Mutational analysis of a nanobody against a DUF6984 domain-containing protein

The target is a DUF6984 domain-containing protein from Roseivirga sp. 4D4: MEMRQIKASEKAFICCLLEKAGRDISIPDCVISLKDGEMGSLSFDTKGAERRQGKIVSGVFKDKDGVIVDFELTVDVHGRLFELDLFKTNYNPLISLPEPSEITFC

The starting nanobody, numbered sequentially along its chain, is: QVQLQESGGGLVQPGGSLRLSCAASGSISGVRILGWYRQAPGKQREPVAISFTGGIIYYAEPVKGRFTISRDNAQNKVYLQMNSLKPEDTAVYYCWLLEYGEKEGSWGQGTQVTVSS

This is the structural model for those sequences.
């Protein structure tokens, strides 16, 4: 898996999640796309050196094909972003990230 | 990996009801997502009813109002109550869950539901 620049759409989504979570955490410029069947999951632990602590915000949204996608944003034991984990319930690729108004937070 | 075993399938007439049960080999209290999928002959496996964190529940449009998912965390069981069954509901039904921190879900072996007159 290769390191790449975070996309503007990804950063916007994560900013929305951080605002909901009430957290002031820096969003790294480099990410790794996880091998999850193109569901859109990201790792922020680009060196593979960190440990997950837990989720800070989660929820669901409908993709453009009407299929429900579950998400969790997590932090490592040092309070830095760890993973954005997306699961599309029909196992198909994500079509698009949602607008803020389309998110149902857990 | 949690192991899942479905039961309660069978042959039923249109308009009838069935209750599917799924026994999990471990605790489901901390499971991230759980639910039921189905696969009809010649079709792809599709989600039927999914329970998310926070009590959010998804039902596929063809089953809304007729199917109800529930869980018993103390007994590590997941249920699917299926009412007003139609021939179109004929499929193998799979219990499924996604554990916290995992990328792949765990599947049961499936139980056959056949709705015919």
């Amino acid at each position: 898996m290769e390191m790449r620049q975070i996309k503007a759409s990804e950063k916007a989504f994560i900013c929305c999640l951080l605002e909901k979570a009430g957290r002031d955490i820096s969003i790294p410029d480099c990410v790794i796309s996880l091998k999850d069947g193109e569901m859109g999951s990201l790792s922020f632990d680009t060196k593979g050196a960190e440990r997950r602590q837990g989720k800070i915000v989660s929820g669901v949204f409908k993709d453009k094909d009407g299929v429900i996608v579950d998400f969790e944003l997590t932090v490592d034991v040092h309070g830095r972003l760890f993973e954005l984990d997306l699961f599309k319930t029909n196992y198909n690729p994500l079509i698009s990230l949602p607008e803020p108004s389309e998110i149902t937070f857990c | 990996q949690v192991q899942l075993q479905e039961s309660g399938g069978g042959l039923v007439q249109p308009g009838g009801s069935l209750r599917l049960s799924c026994a999990a080999s471990g605790s489901i209290s901390g499971v991230r997502i759980l639910g039921w999928y189905r696969q009809a002959p010649g079709k792809q496996r599709e989600p039927v009813a999914i329970s998310f964190t926070g009590g959010i529940i998804y039902y596929a449009e063809p089953v809304k109002g007729r199917f109800t998912i529930s869980r018993d965390n103390a007994q590590n069981k997941v249920y699917l109550q299926m009412n007003s069954l139609k021939p179109e509901d004929t499929a193998v039904y799979y219990c499924w869950l996604l554990e916290y921190g995992e990328k792949e879900g765990s599947w049961g072996q499936g139980t056959q539901v056949t709705v015919s007159s």

All structures and binding outcomes here are predicted by computation, not measured.

Trial 1 introduces T53S, I56Y and I57R in CDR2 and Y100E in CDR3, and outperforms the starting design in silico. Ser53 trades packing against target Cys106 for a hydrogen bond to Lys55. Tyr56 still rests on target Val60, and position 57 remains without steady contact. Glu100 gives up packing on target Glu72 and forms a salt bridge with target Arg52, despite Glu72's nearby negative charge. The new polar contacts may explain the gain, and this variant becomes the parent.

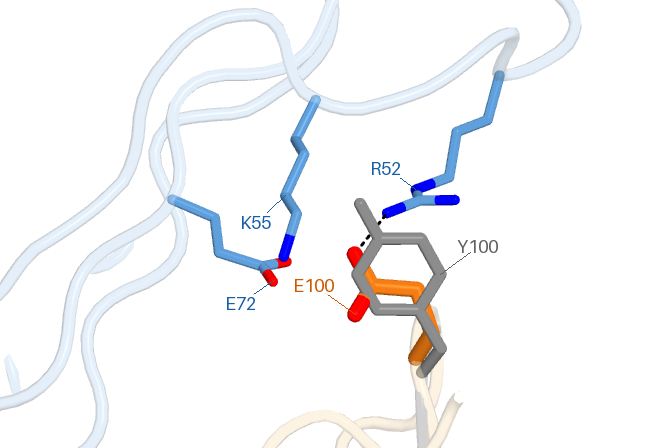
Y100E with target Arg52, Lys55 and Glu72, showing the old side chain in gray, the new one in orange and target residues in blue. These views use one predicted model apiece and draw its polar contacts as dashes; the text goes by what most predictions agree on, which may be fewer bonds.

Trial 2 pairs L34S in CDR1 with G54S in CDR2 and falls far below the parent in silico. No reliable complex is predicted. In the parent, Leu34 has no steady target contact and Gly54 only grazes target Cys106, so lost contacts do not explain the result.

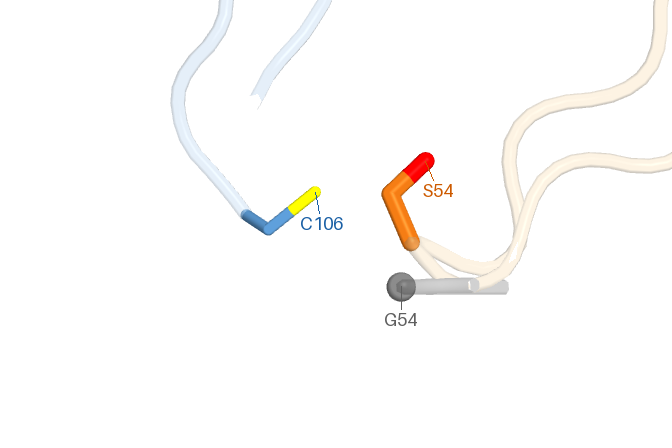
G54S beside target Cys106.

With G30D in CDR1 and K103R and E104G in CDR3, trial 3 outperforms the parent in silico. Arg103 keeps the lysine's salt bridges to target Glu83 and Asp85, although it approaches the like-charged target Arg52. Gly104 gains a backbone hydrogen bond to target Tyr91, perhaps through added flexibility, while position 30 stays off the interface. All three mutations carry forward into the new parent.

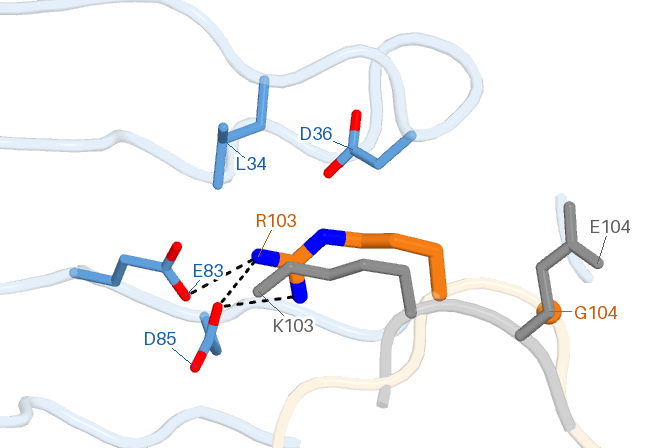
K103R and E104G with target Leu34, Asp36, Glu83 and Asp85.

Trial 4 combines G54S with G105S in CDR3 and underperforms severely in silico. The binder cannot be placed with confidence. The parent's glycines only brush target Cys106 and Tyr91, respectively, so any role they have may lie in loop shape.

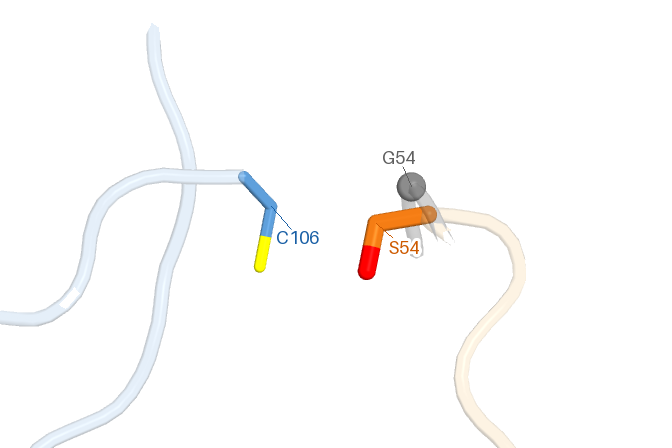
G54S near target Cys106.

G54S and the CDR3 mutation E102G, in trial 5, underperform by a wide margin in silico. Ser54 now sits against target Cys106, and Glu100 against target Lys55, while Gly102 scarcely reaches target Asp85. However, Ser53 loses its hydrogen bond to Lys55 and Tyr56 leaves target Val60, suggesting that CDR2 has shifted.

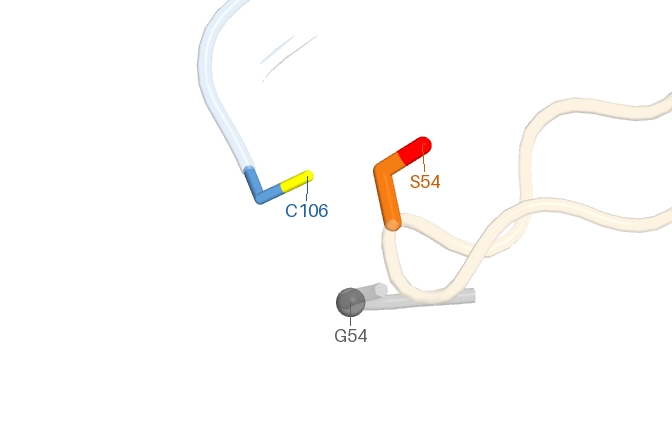
G54S and target Cys106.

Trial 6 joins E102G with G105S and also strongly underperforms in silico. Position 102 has no steady contact either way, and Ser105 gains a hydrogen bond to target Tyr91. In CDR1, though, Arg32 loses its hydrogen bonds to the backbone of target Asp70 and Asp85 and its packing on Asp85, which may outweigh that gain.

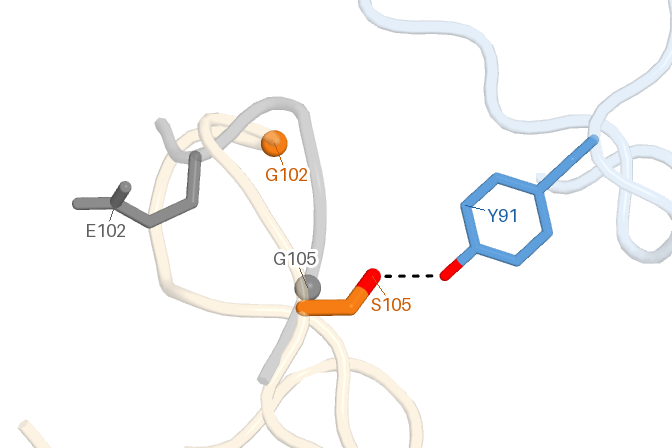
G105S and E102G with target Tyr91.

Trial 7 makes R32Y, S53I, Y56L and L98D, and the variant greatly underperforms in silico. No dependable pose emerges. The mutations remove the charge with which Arg32 pairs with target Asp70 and Glu72, the hydroxyl that bonds to Lys55, and the ring on Val60. They also replace the leucine against target Phe87 with a carboxylate. Any of these could contribute.

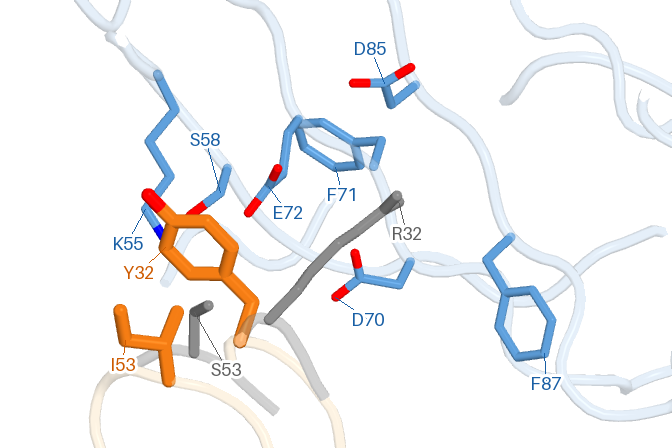
R32Y and S53I laid onto the parent's pose, with target Lys55, Asp70, Glu72 and Asp85.

In trial 8, S53R, Y58F, G101V and R103E leave the design far behind the parent in silico. Arg53 pairs with target Glu72 but puts a positive charge beside Lys55, its former hydrogen-bond partner. Phe58 preserves packing on target Ile68, and Val101 makes only glancing contact. Glu103 loses the salt bridges to target Glu83 and Asp85, as expected of a charge reversal, and Arg32 again loses its hydrogen bonds to the target backbone.

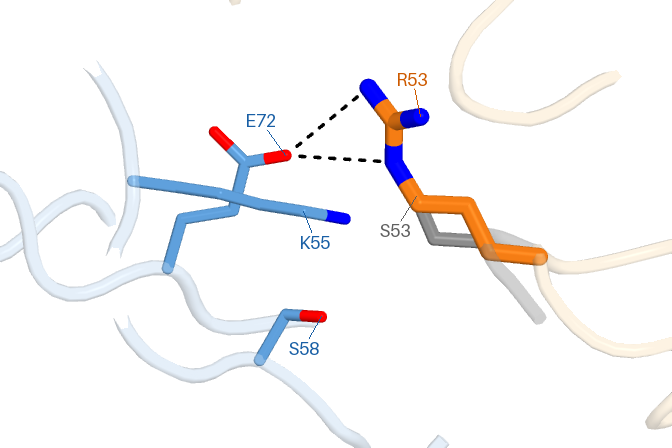
S53R with target Lys55, Ser58 and Glu72.

Trial 9 couples S29F in CDR1 with G54S and underperforms in silico. Position 29 stays clear of the target. Ser54 settles against target Cys106, and framework Tyr37 against Thr89, but the hydrogen bond from Ser53 to target Lys55 disappears, a possible cost as in trial 5.

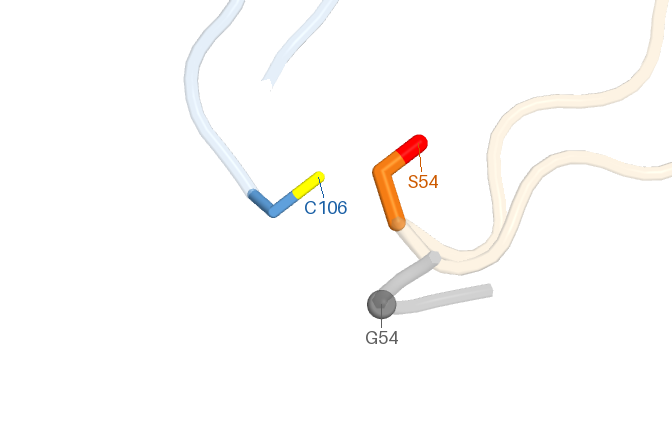
G54S next to target Cys106.

Trial 10 introduces R32I, F52Y, S53K and R103D and underperforms heavily in silico. The binder docks differently. Ile32 abandons the target's acidic residues for Val60 and Ile68, while Tyr52 leaves that nonpolar pair and hydrogen-bonds to target Asp70. Lys53 lands near the like-charged target Lys62, and Asp103 moves to target Lys20 and Phe105. Removing both arginines plausibly costs the original pose its electrostatic anchors.

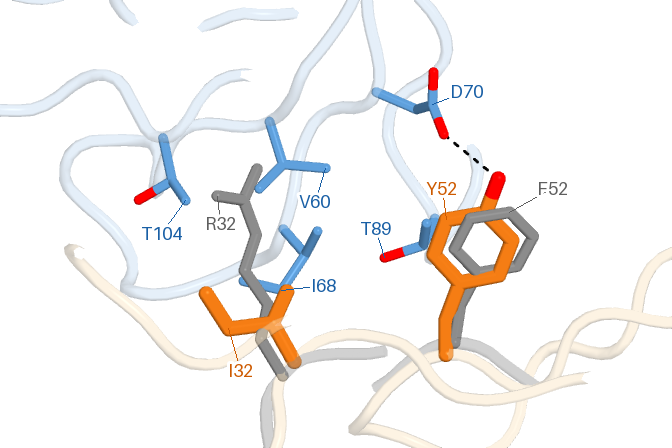
R32I and F52Y, with the parent laid onto the new pose, beside target Val60, Ile68, Asp70 and Thr89.

The combination of G54S, E102G and G105S in trial 11 strongly underperforms in silico. Its placement on the target is uncertain. These positions make little or no contact in the parent, so altered loop conformations are a possible but unconfirmed cause.

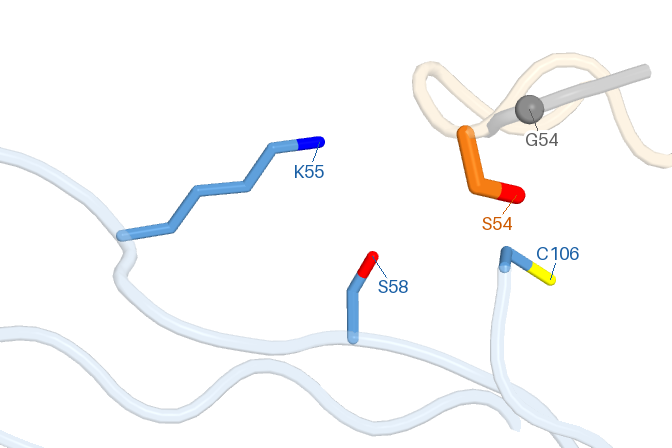
G54S with target Lys55, Ser58 and Cys106.

Trial 12 brings together S29F, G54S and G105S and drops far below the parent in silico. Phe29 makes no steady contact, Ser54 meets target Cys106, and Ser105 hydrogen-bonds to target Tyr91. Ser53 again releases target Lys55, and Arg32 loses its bond to the Asp70 backbone. Only G105S separates this variant from trial 9, so it appears responsible for the deeper decline.

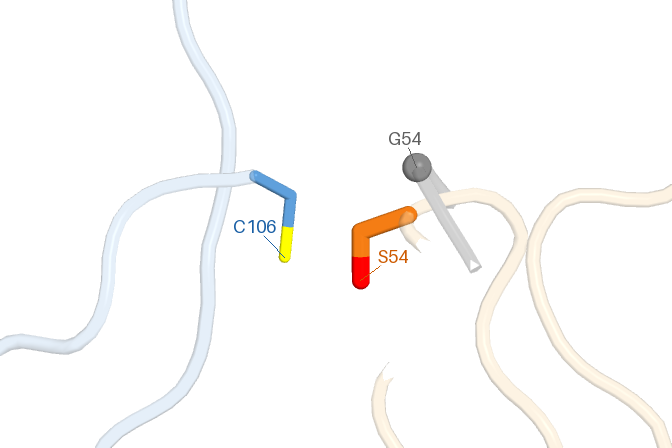
G54S shown with target Cys106.

Trial 13 pairs I33A in CDR1 with G54S and outperforms the parent in silico. Ala33 gives up the isoleucine's packing on target Asp70 and Phe87, and the binder's Phe52 moves from Val60 and Ile68 onto Phe87. Tyr56 picks up target Ile68, and framework Pro47 adds Thr89. Ser54 lightly touches target Lys55, Ser58, Asp70 and Cys106, and Ser53 keeps its hydrogen bond. Every earlier Ser54 variant retains Ile33, so the smaller alanine may give CDR2 room to repack, although I33A is never tested alone. This variant becomes the parent.

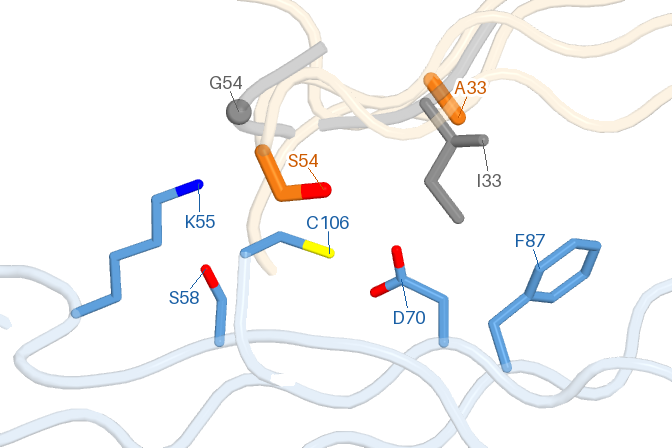
G54S and I33A with target Lys55, Ser58, Asp70, Phe87 and Cys106.

F52R and G101L, in trial 14, underperform sharply in silico. The prediction yields no trustworthy pose. Arginine replaces the ring lying against target Asp70, Phe87 and Thr89, and a charged side chain may fit that partly nonpolar site poorly. Leucine also adds bulk where Gly101 skims target Arg52 and Asp85.

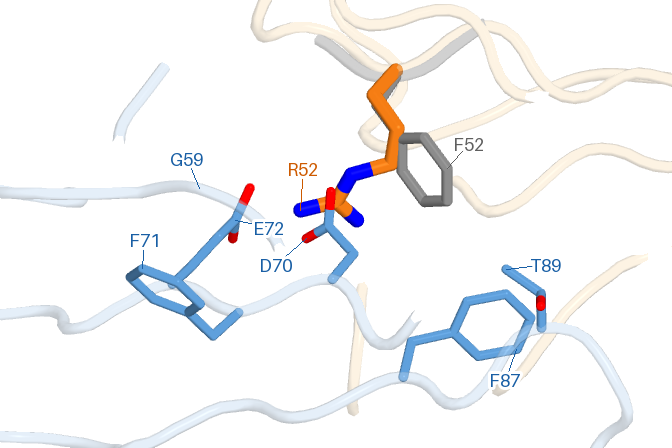
F52R laid onto the parent's pose, with target Asp70, Phe87 and Thr89.

Trial 15 makes R32H and S54Y and roughly matches the parent in silico. His32 hydrogen-bonds to target Asp70 and Glu72 but lacks the arginine's salt bridges and its reach to Asp85. Tyr54 spreads over target Ser58, Gly59, Val60, Asp70 and Cys106, hydrogen-bonding to Asp70 and the Gly59 backbone. Elsewhere, Phe52 leaves target Thr89 and Tyr56 leaves Ile68. Gains and losses may cancel, and the parent is retained.

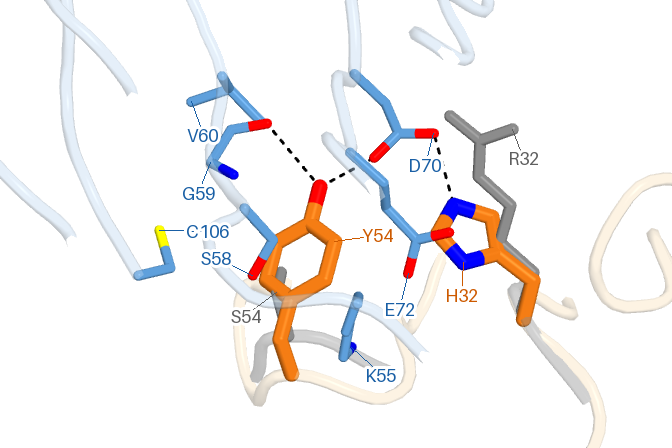
R32H and S54Y with target Ser58, Gly59, Val60, Asp70, Glu72 and Cys106.

With L98Y and G104L in CDR3, trial 16 underperforms in silico. Tyr98 lies against target Phe87 as the leucine does. Leu104 loses the backbone hydrogen bond to target Tyr91, which the original glutamate also lacks, suggesting that this bond depends on glycine. Pro47 also slips off target Asn90.

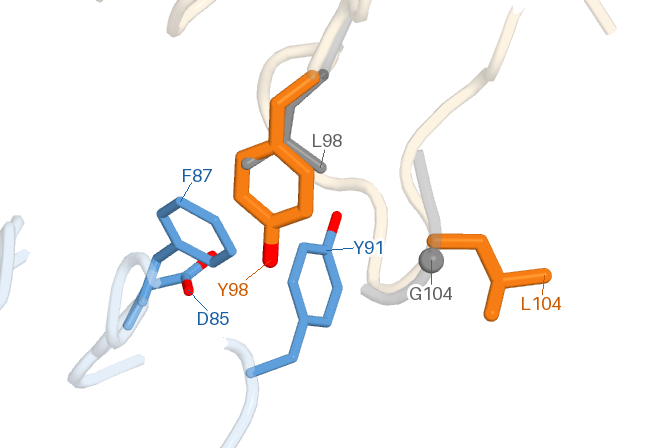
L98Y and G104L with target Asp85, Phe87 and Tyr91.

Trial 17 combines Y56I with R103H and underperforms by a large margin in silico. Ile56 keeps target Val60 but loses Ile68 and Cys106, and Phe52 shifts from target Phe87 to Ile68. His103, shorter than arginine and mostly neutral, only grazes target Glu83 and Asp85. Both the reduced packing and the missing salt bridges probably matter.

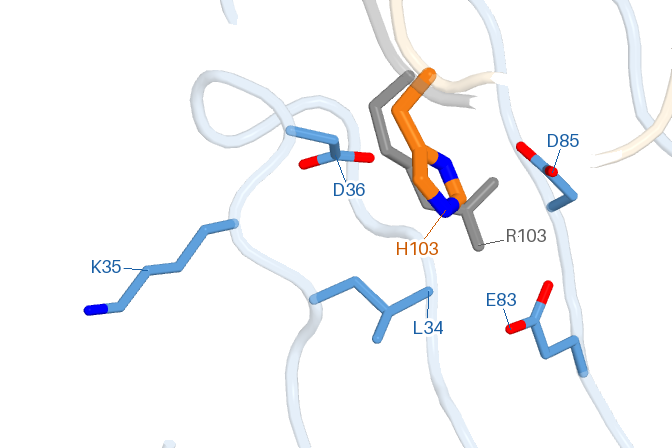
R103H with target Leu34, Lys35, Asp36, Glu83 and Asp85.

In trial 18, I50L, F52L and R103V underperform the parent in silico. Leu50 preserves contact with target Thr89, but Leu52 keeps only Asp70, losing Phe87 and Thr89. Val103 cannot form the salt bridges to target Glu83 and Asp85. Closer packing of Ser54 on target Cys106 apparently does not compensate.

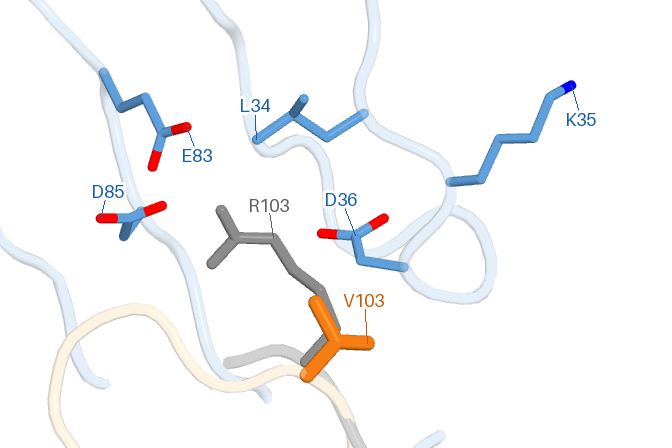
R103V with target Leu34, Lys35, Asp36, Glu83 and Asp85.

The best design is that of trial 13, which has a confidently predicted interface and far outperforms the start in silico. It carries G30D, I33A, T53S, G54S, I56Y, I57R, Y100E, K103R and E104G: QVQLQESGGGLVQPGGSLRLSCAASGSISDVRALGWYRQAPGKQREPVAISFSSGYRYYAEPVKGRFTISRDNAQNKVYLQMNSLKPEDTAVYYCWLLEEGERGGSWGQGTQVTVSS

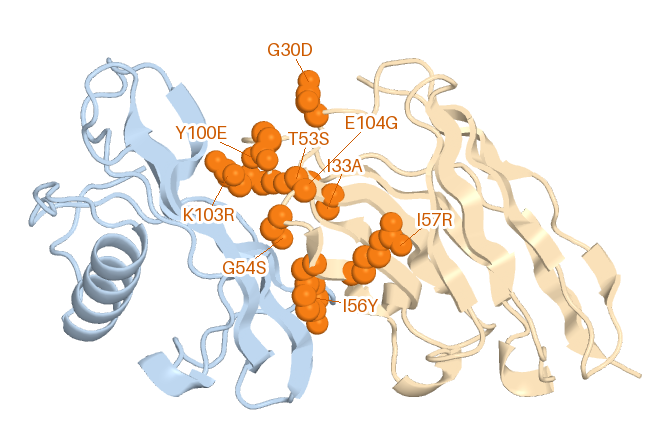
The final complex, with the target in pale blue, the binder in pale orange and side chains that differ from the start as orange spheres.

The predictions favor a binder that meets the target's acidic strands with long, positive side chains: Arg32 at Asp70, Glu72 and Asp85, and arginine or lysine at position 103 facing Glu83 and Asp85. Histidine at 32 is tolerated alongside Tyr54. The binder's Phe52, Trp96 and Leu98 cover target Phe87, while its Tyr56 and Tyr58 provide aromatic surface over the Val60 and Ile68 patch. Target Tyr91 is held by framework Tyr37 and Trp107 and by hydrogen bonds from Trp96 and the Gly104 backbone. A small hydroxyl at binder position 53 suits target Lys55.

The predictions disfavor acidic or uncharged residues at binder position 103, bulky or positive ones at 53, loss of the ring at 52, serine at 105, and serine at 54 while Ile33 remains. Because every trial changes several residues, these preferences are inferred from combinations.